Interviewer: The target is large ribosomal subunit protein uL23 from Mycoplasmatota.

Target sequence: MQITDVLIKPVLTEKSYGIMMSEPKKYTFLVNPKANKNYIKQAFKAIYGVTPTAVNTKIKKPARIRTGSQNPGYSRLEKIAIITVPYGVEVAITGEKPENNESTNSK

Starting minibinder: SAEERYRRYRAMIMEILDIARPIAESPEPDEDDIRQIIEPLVDMGREREIRRVAREVAREMLREARGLFREVLLTLLRRLEEVENQ

The two are predicted to dock like this:
């Protein structure tokens, strides 16, 4: 499993948005279910350049899907990671660059 | 049909156990992750048809399983037997 296959996409819900606005900031990702917490931590560091202080995972169990009378099934097992960054640190998980980086008065 | 349900259940169970295997075989296995993966299988195994397929797949994988993953499969089989006896 390559490190680029660990973080699949950000999870943007009202709940995840709320904890993203608190301090320390927490970011919620859909992750490869085969990835452990250490691998998730390393992947986040590699992509965003910040070492998380904590990674908490939760497995979303398969749910019964009623998509039609002929083929009922189950949703796929998914893994969610809630990634905590150091106090005062912020990461642009949606690709938008934060403007808090001052390059003025550079030497 | 029953054959289509069998294939679908078998594929689903194999996918879930294939997720558990690398976690169990890692140098520092996270037993909480393993438990969170196994509990849904036990829950789905309350349905008789799924339970039969899950036991079949677990027994097949057990032939080559080693270490913690072997223990995971044995635990799953025991849990499914307990469900059957309720």
């Amino acid at each position: 499993m390559q490190i680029t296959d660990v973080l699949i996409k950000p999870v943007l819900t009202e709940k995840s948005y709320g904890i993203m606005m608190s301090e320390p900031k927490k970011y919620t990702f859909l992750v490869n279910p085969k990835a452990n917490k250490n691998y998730i931590k390393q992947a986040f560091k590699a992509i965003y350049g910040v070492t998380p202080t904590a990674v908490n995972t939760k497995i979303k169990k398969p749910a019964r899907i009623r998509t039609g009378s002929q083929n009922p099934g189950y949703s796929r097992l998914e893994k969610i990671a809630i990634i905590t960054v150091p106090y005062g640190v912020e990461v642009a998980i949606t690709g938008e660059k934060p403007e808090n980086n001052e390059s003025t008065n550079s030497k | 049909s029953a054959e289509e349900r069998y294939r679908r259940y078998r594929a689903m169970i194999m996918e879930i156990l294939d997720i558990a295997r690398p976690i169990a075989e890692s140098p520092e296995p996270d037993e909480d992750d393993i438990r969170q993966i196994i509990e849904p299988l036990v829950d789905m195994g309350r349905e008789r048809e799924i339970r039969r397929v899950a036991r079949e797949v677990a027994r097949e994988m057990l032939r080559e399983a080693r270490g913690l993953f072997r223990e995971v499969l044995l635990t799953l089989l025991r849990r499914l037997e307990e469900v059957e006896n309720q």

Designer: All structures and outcomes here are computed rather than measured, with each change judged by how a predictive model rates the interface.

Interviewer: The first candidate is R8Y+M12P+D30S. What do the original residues touch?

Designer: In the binder's first helix, R8 grazes target N71 and P72, and M12 rests on target Y74. Loop residue D30 forms a salt bridge with target K37. The combination is predicted to be very harmful, leaving no reliable pose. Proline inside a helix is a natural suspect, though the replacements cannot be judged separately.

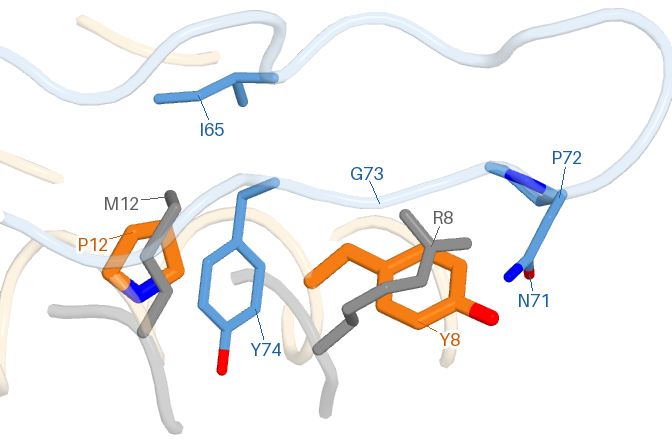
R8Y and M12P near target N71, P72 and Y74, with old side chains in gray, new ones in orange and target residues in blue. The close-ups each come from a single predicted structure, whose polar contacts are dashed; the text follows the consensus of the predictions, so the two can differ.

Interviewer: What about E15F, also in the first helix?

Designer: E15 has only light contact with target R76, yet this is a much poorer predicted binder, with no dependable placement. Perhaps a negative charge near that arginine matters more than the light contact suggests.

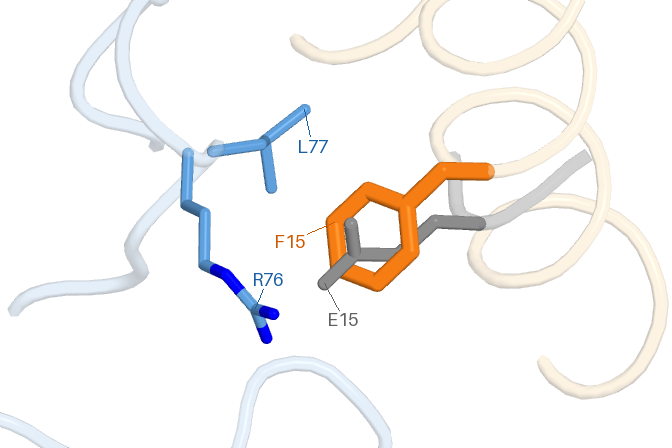
E15F beside target R76 and L77.

Interviewer: How does P40E fare?

Designer: P40, in the binder's second helix, lies against target K61 and P62. The replacement is predicted to be harmful, and the pose becomes uncertain. Despite the nearby lysine, this spot may prefer a compact nonpolar group to a charge.

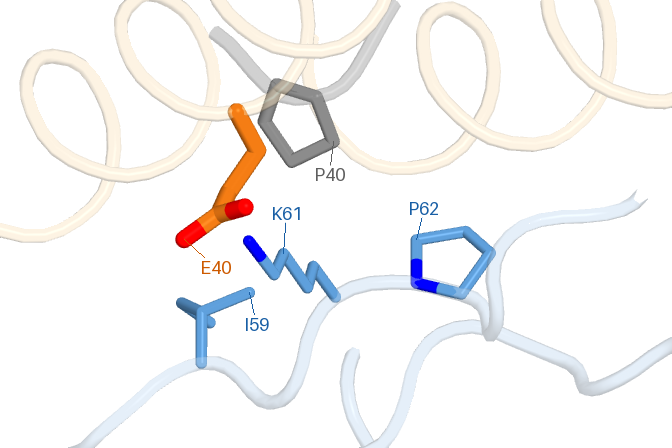
P40E with target I59, K61 and P62.

Interviewer: And D30R+D33A+Q36L?

Designer: D30 pairs with target K37. In the second helix, D33 hydrogen-bonds to target T57 and forms a salt bridge with target K79, while Q36 packs against target I59 and hydrogen-bonds to its backbone. Predicted binding is far poorer, with no trustworthy pose. The new side chains cannot reproduce those polar interactions, and arginine would face a like charge, but the share of each is unknown.

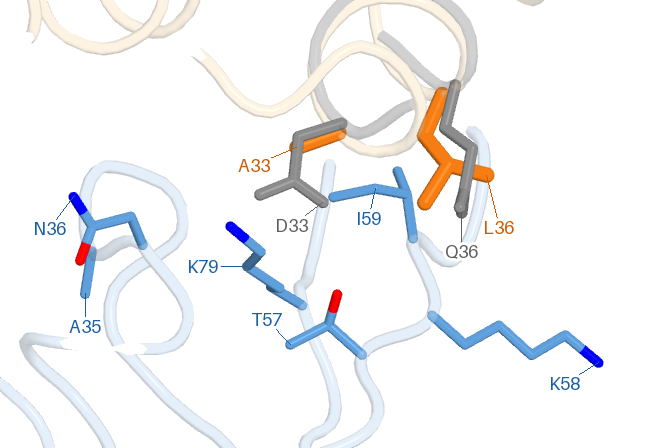
Q36L and D33A, overlaid on the earlier design's pose, near target T57, I59 and K79.

Interviewer: What happens with D18E?

Designer: D18, in the first helix, just brushes target K34. The change is predicted to be harmless but no help, so it is not kept. Glutamate brushes the same lysine, and the preserved charge probably explains the tie. Elsewhere, binder I37 loses contact with target L77, and binder P40 with target P62.

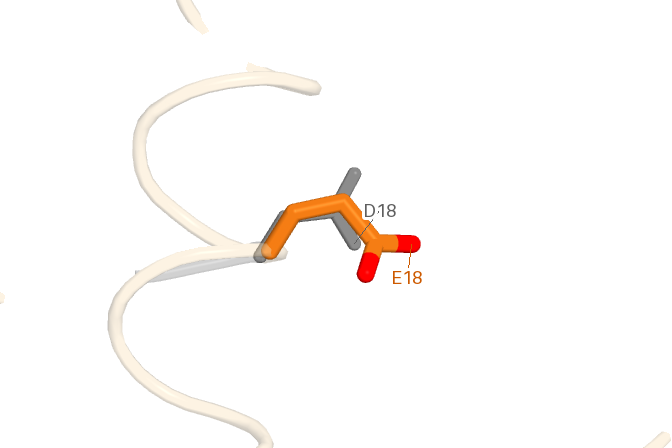
D18E, with no target residue close enough to be drawn.

Interviewer: What does M44W do?

Designer: M44, in the second helix, nestles against target P62 and Y74. Tryptophan makes a poorer predicted binder that the model cannot place with confidence. A broad, rigid ring may not fit where flexible methionine does.

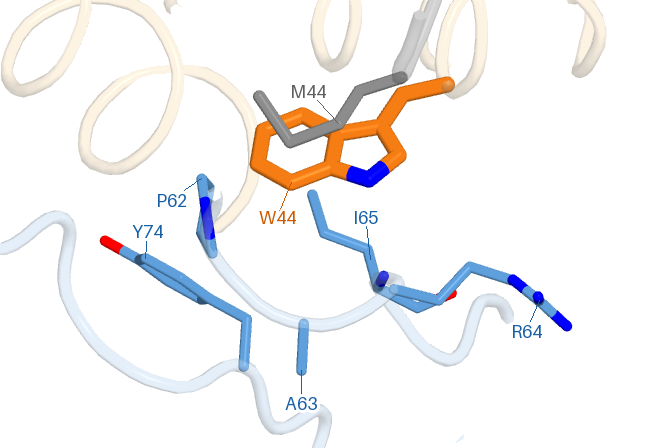
M44W among target P62, R64 and Y74.

Interviewer: How about Q36H?

Designer: Q36 both leans on target I59 and hydrogen-bonds to its backbone. Histidine is predicted to be severely harmful, and no clear pose emerges. A backbone partner offers little geometric freedom, so glutamine's reach and amide group are probably hard to imitate.

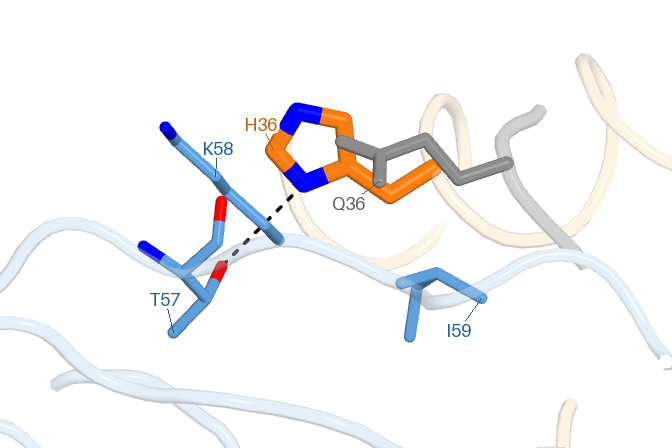
Q36H next to target T57, K58 and I59.

Interviewer: And histidine in the first helix, with I19H?

Designer: I19 packs against target P33 and K34. The candidate is a far poorer predicted binder, without a settled position. The proline ring and the lysine's carbon chain likely suit a greasy partner better than a polar ring.

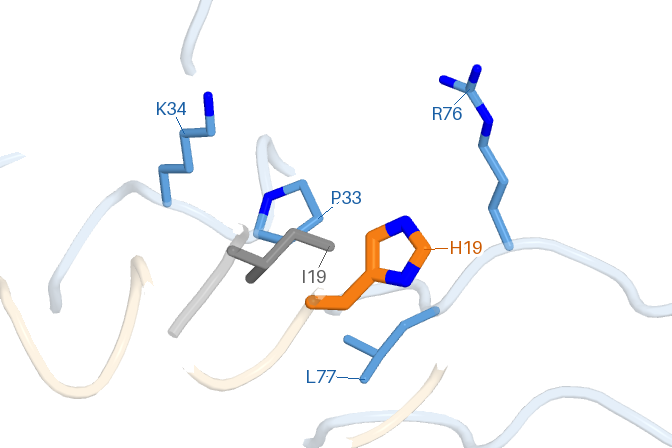
I19H facing target P33, K34 and L77.

Interviewer: What comes of E15F+I16N+D30L?

Designer: E15 skims target R76, I16 in the first helix sits on target L77, and D30 pairs with target K37. Together the replacements are predicted to be very harmful, with no credible pose. E15F does comparable damage alone, so this says little about the other two.

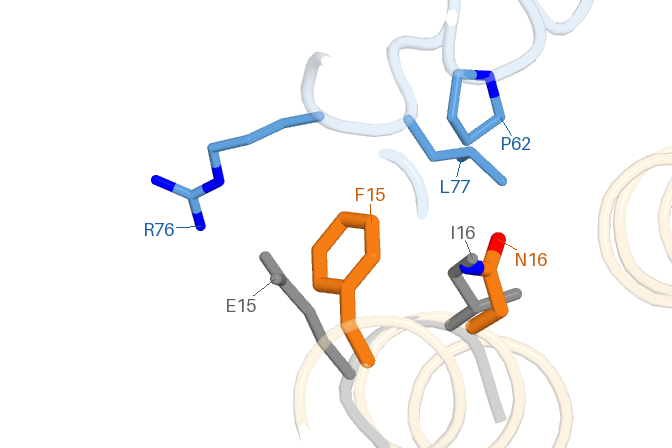
E15F and I16N, overlaid on the earlier design's pose, near target R76 and L77.

Interviewer: What about I19W+P22D+S26T?

Designer: I19 contacts target P33 and K34, P22 in the same helix also rests on that lysine, and loop residue S26 is at the fringe of target N36. This is a poorer predicted binder whose placement is uncertain. Added bulk at 19 or charge at 22 could disturb the packing, but neither is isolated.

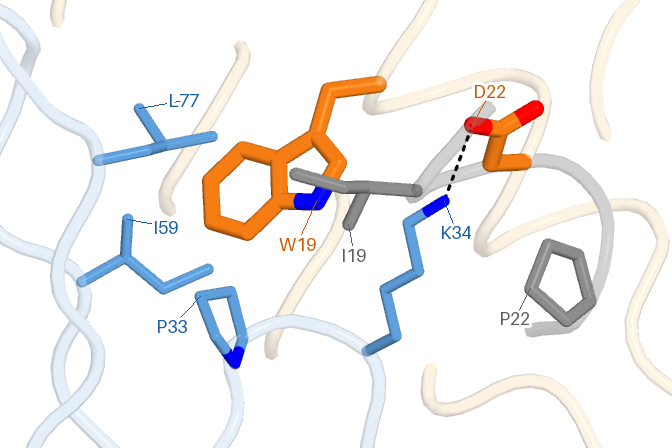
I19W and P22D near target P33, K34 and L77.

Interviewer: How does D33N turn out?

Designer: D33 engages target T57 and K79. The prediction marks the replacement as harmful and offers no firm pose. Asparagine keeps the size and can still hydrogen-bond, which points to the lost negative charge as the likely cause.

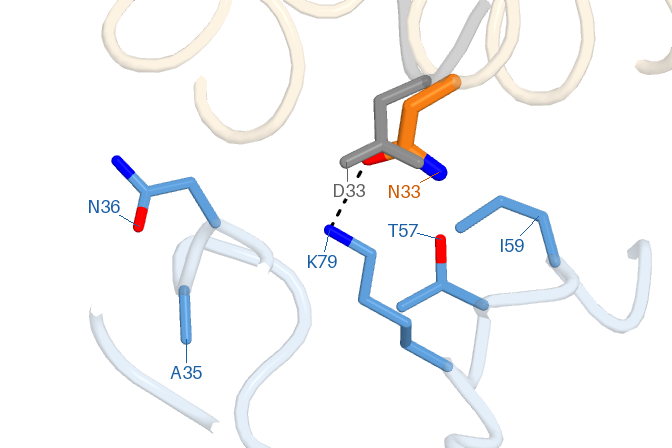
D33N with target T57, I59 and K79.

Interviewer: And I37V?

Designer: I37, in the second helix, lies on target I59 and L77. Valine gives a much poorer predicted binder, with no reliable docking. It is only one carbon smaller, so full reach into this hydrophobic patch may be important.

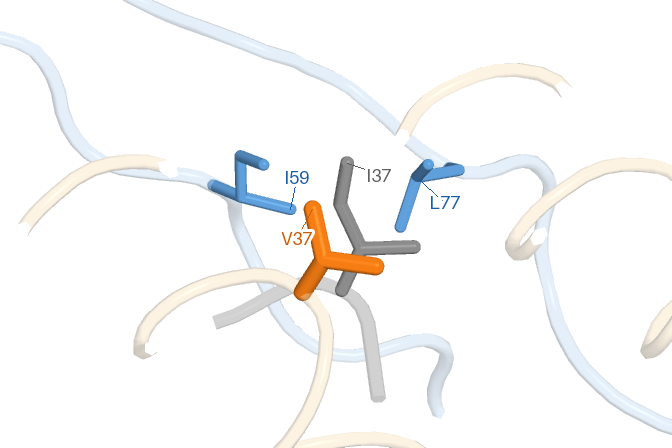
I37V against target I59 and L77.

Interviewer: What does D33L do?

Designer: It replaces the aspartate that bonds with target T57 and K79. Leucine is predicted to be strongly harmful, more so than asparagine, and the pose is again unresolved. That fits a site wanting both charge and hydrogen bonding, since leucine supplies neither.

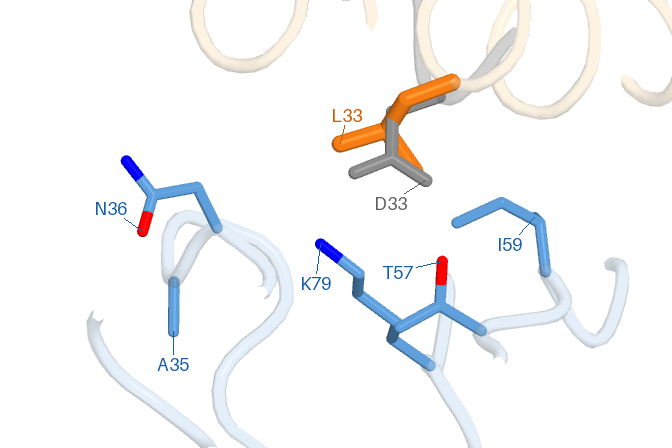
D33L with target T57, I59 and K79.

Interviewer: How about R8L+P40W+E47Y?

Designer: R8 lightly meets target N71 and P72, P40 packs on target K61 and P62, and loop residue E47 forms a salt bridge with target R64. The result is a poorer predicted binder with no convincing pose. Tryptophan may crowd position 40, although any of the replacements could contribute.

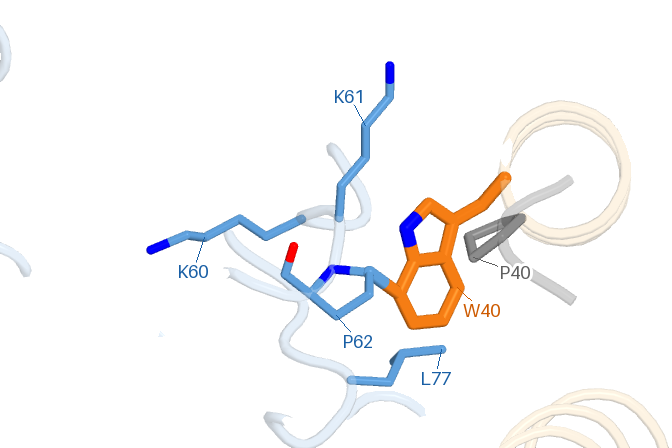
P40W near target K61, P62 and L77.

Interviewer: And E47D?

Designer: E47 reaches across to target R64. Shortening it is predicted to be harmless, without gain, so the starting sequence remains the best design so far. Aspartate makes no steady target contact, and binder I37 slips off target L77. That salt bridge appears dispensable, at least while the negative charge remains.

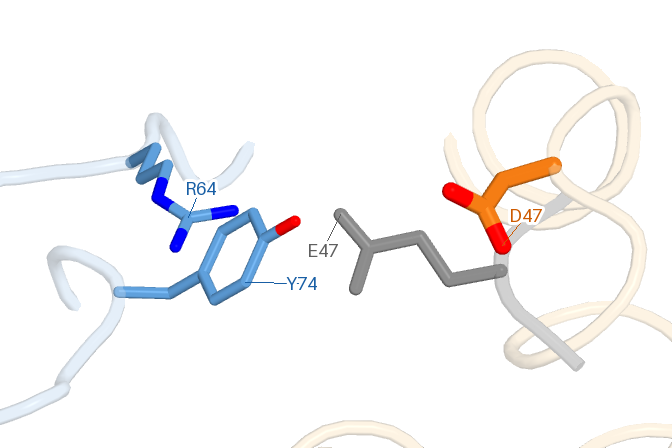
E47D near target R64 and Y74.

Interviewer: What happens with P22Y?

Designer: P22 rests against target K34. This is a far better predicted binder and becomes the best design so far. Tyrosine packs on the same lysine, and binder Y9 gains contact with target Y74, while binder D30 loses its salt bridge to target K37 and binder D33 its hydrogen bond to target T57. Those shifts do not readily explain so large a gain. Removing proline may relax the first helix, or the ring may cover the lysine better.

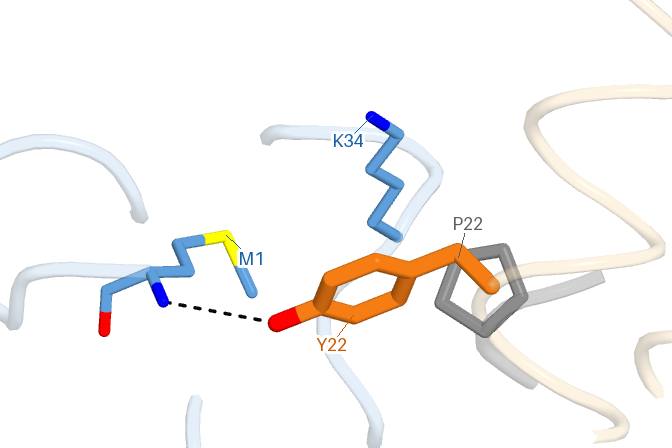
P22Y beside target M1 and K34.

Interviewer: With Y22 in place, what about D33E?

Designer: In this design D33 holds just its salt bridge to target K79. The replacement is predicted to be helpful and is carried forward. Glutamate keeps that bridge, restores the hydrogen bond to target T57 and packs on target I59. It retains the charge that asparagine and leucine lack, and its extra length probably brings these partners within reach.

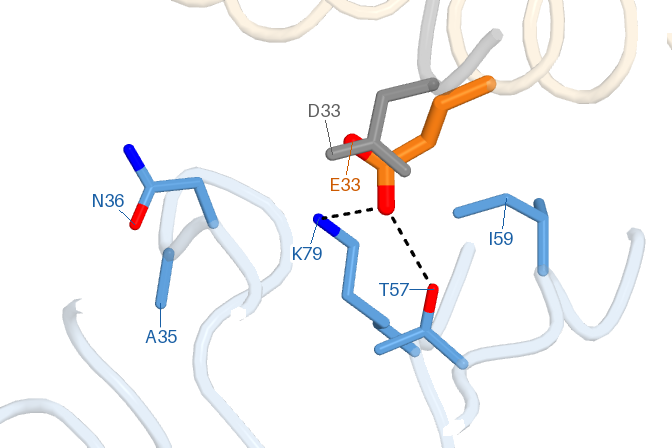
D33E with target T57, I59 and K79.

Interviewer: How does P40V fare on top of that?

Designer: P40 sits against target K61 and P62. Valine yields a better predicted binder, now the best design so far. It packs on target K61 and L77. Binder I19 also gains contact with that leucine, while binder M44 leaves target Y74. Unlike glutamate or tryptophan, valine is both compact and nonpolar, which likely suits this spot.

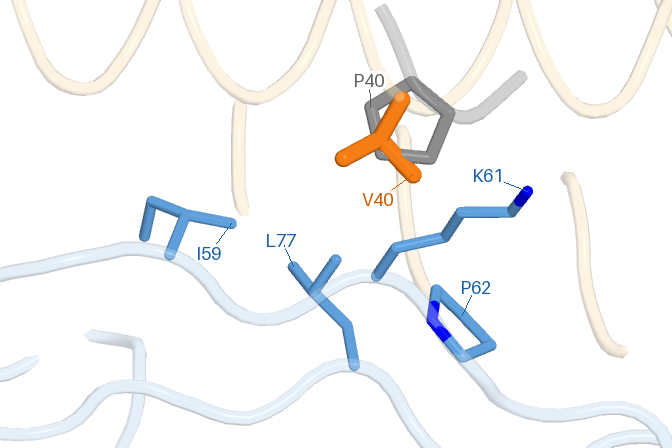
P40V among target K61, P62 and L77.

Interviewer: And E4Y+Y22V+S26D?

Designer: E4, in the first helix, grazes target N71. Y22 by now lies against target M1 as well as K34, and S26 has no steady partner. The set is predicted to be helpful and is kept. Y4 packs on target N71, V22 stays on target K34, and D26 hydrogen-bonds to target N36, though binder I37 loses target L77. The new contacts may explain the gain, but no single replacement can take credit. An aromatic ring at 22 seems unnecessary in this combination.

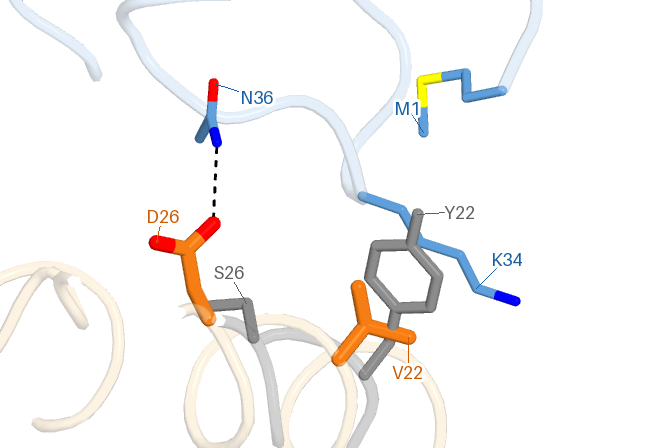
Y22V and S26D near target M1, K34 and N36.

Interviewer: Which design is best overall?

Designer: That last candidate, which carries E4Y+P22V+S26D+D33E+P40V relative to the start. It is a far better predicted binder, with a confidently modelled interface.

Final sequence: SAEYRYRRYRAMIMEILDIARVIAEDPEPDEDEIRQIIEVLVDMGREREIRRVAREVAREMLREARGLFREVLLTLLRRLEEVENQ

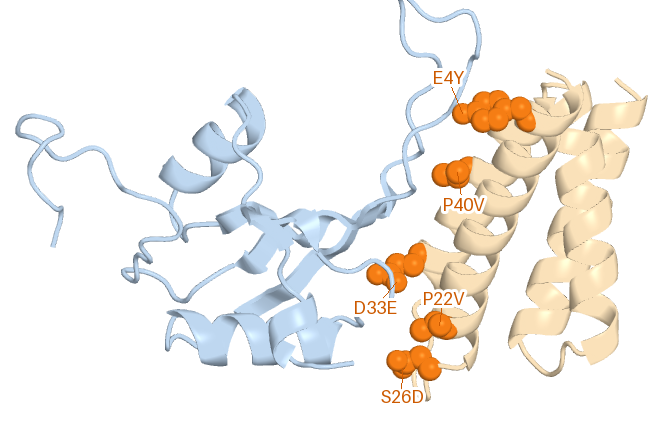
The final complex, with the target in pale blue, the binder in pale orange and side chains that differ from the start as orange spheres.

Interviewer: What does this target want from a binder?

Designer: The predictions favor snug nonpolar packing surrounded by acidic and polar groups. Binder I19 covers target P33, K34 and L77, binder I37 meets target I59, and binder M44 meets target P62. Binder V40 against target K61 suits a small hydrophobic side chain, and either tyrosine or valine at 22 features in designs predicted to outperform those with proline. Binder M12 and I50 on target Y74, and binder I16 on target L77, extend the packing, though none is tested alone.

Among polar positions, the predictions favor glutamate at 33 for target T57 and K79, glutamine at 36 for the backbone of target I59, and glutamate at 15, which ends up paired with target R76. Binder D18, D30, D43 and E47 form salt bridges with target K34, K37, K61 and R64 respectively, and either acid is tolerated at 18 and 47. Binder Y4 and D26 add contacts with target N71 and N36, supported only as part of a combination.

The predictions argue against removing the charge at 33, phenylalanine at 15, histidine at 19 or 36, shortening I37, glutamate at 40 and tryptophan at 44.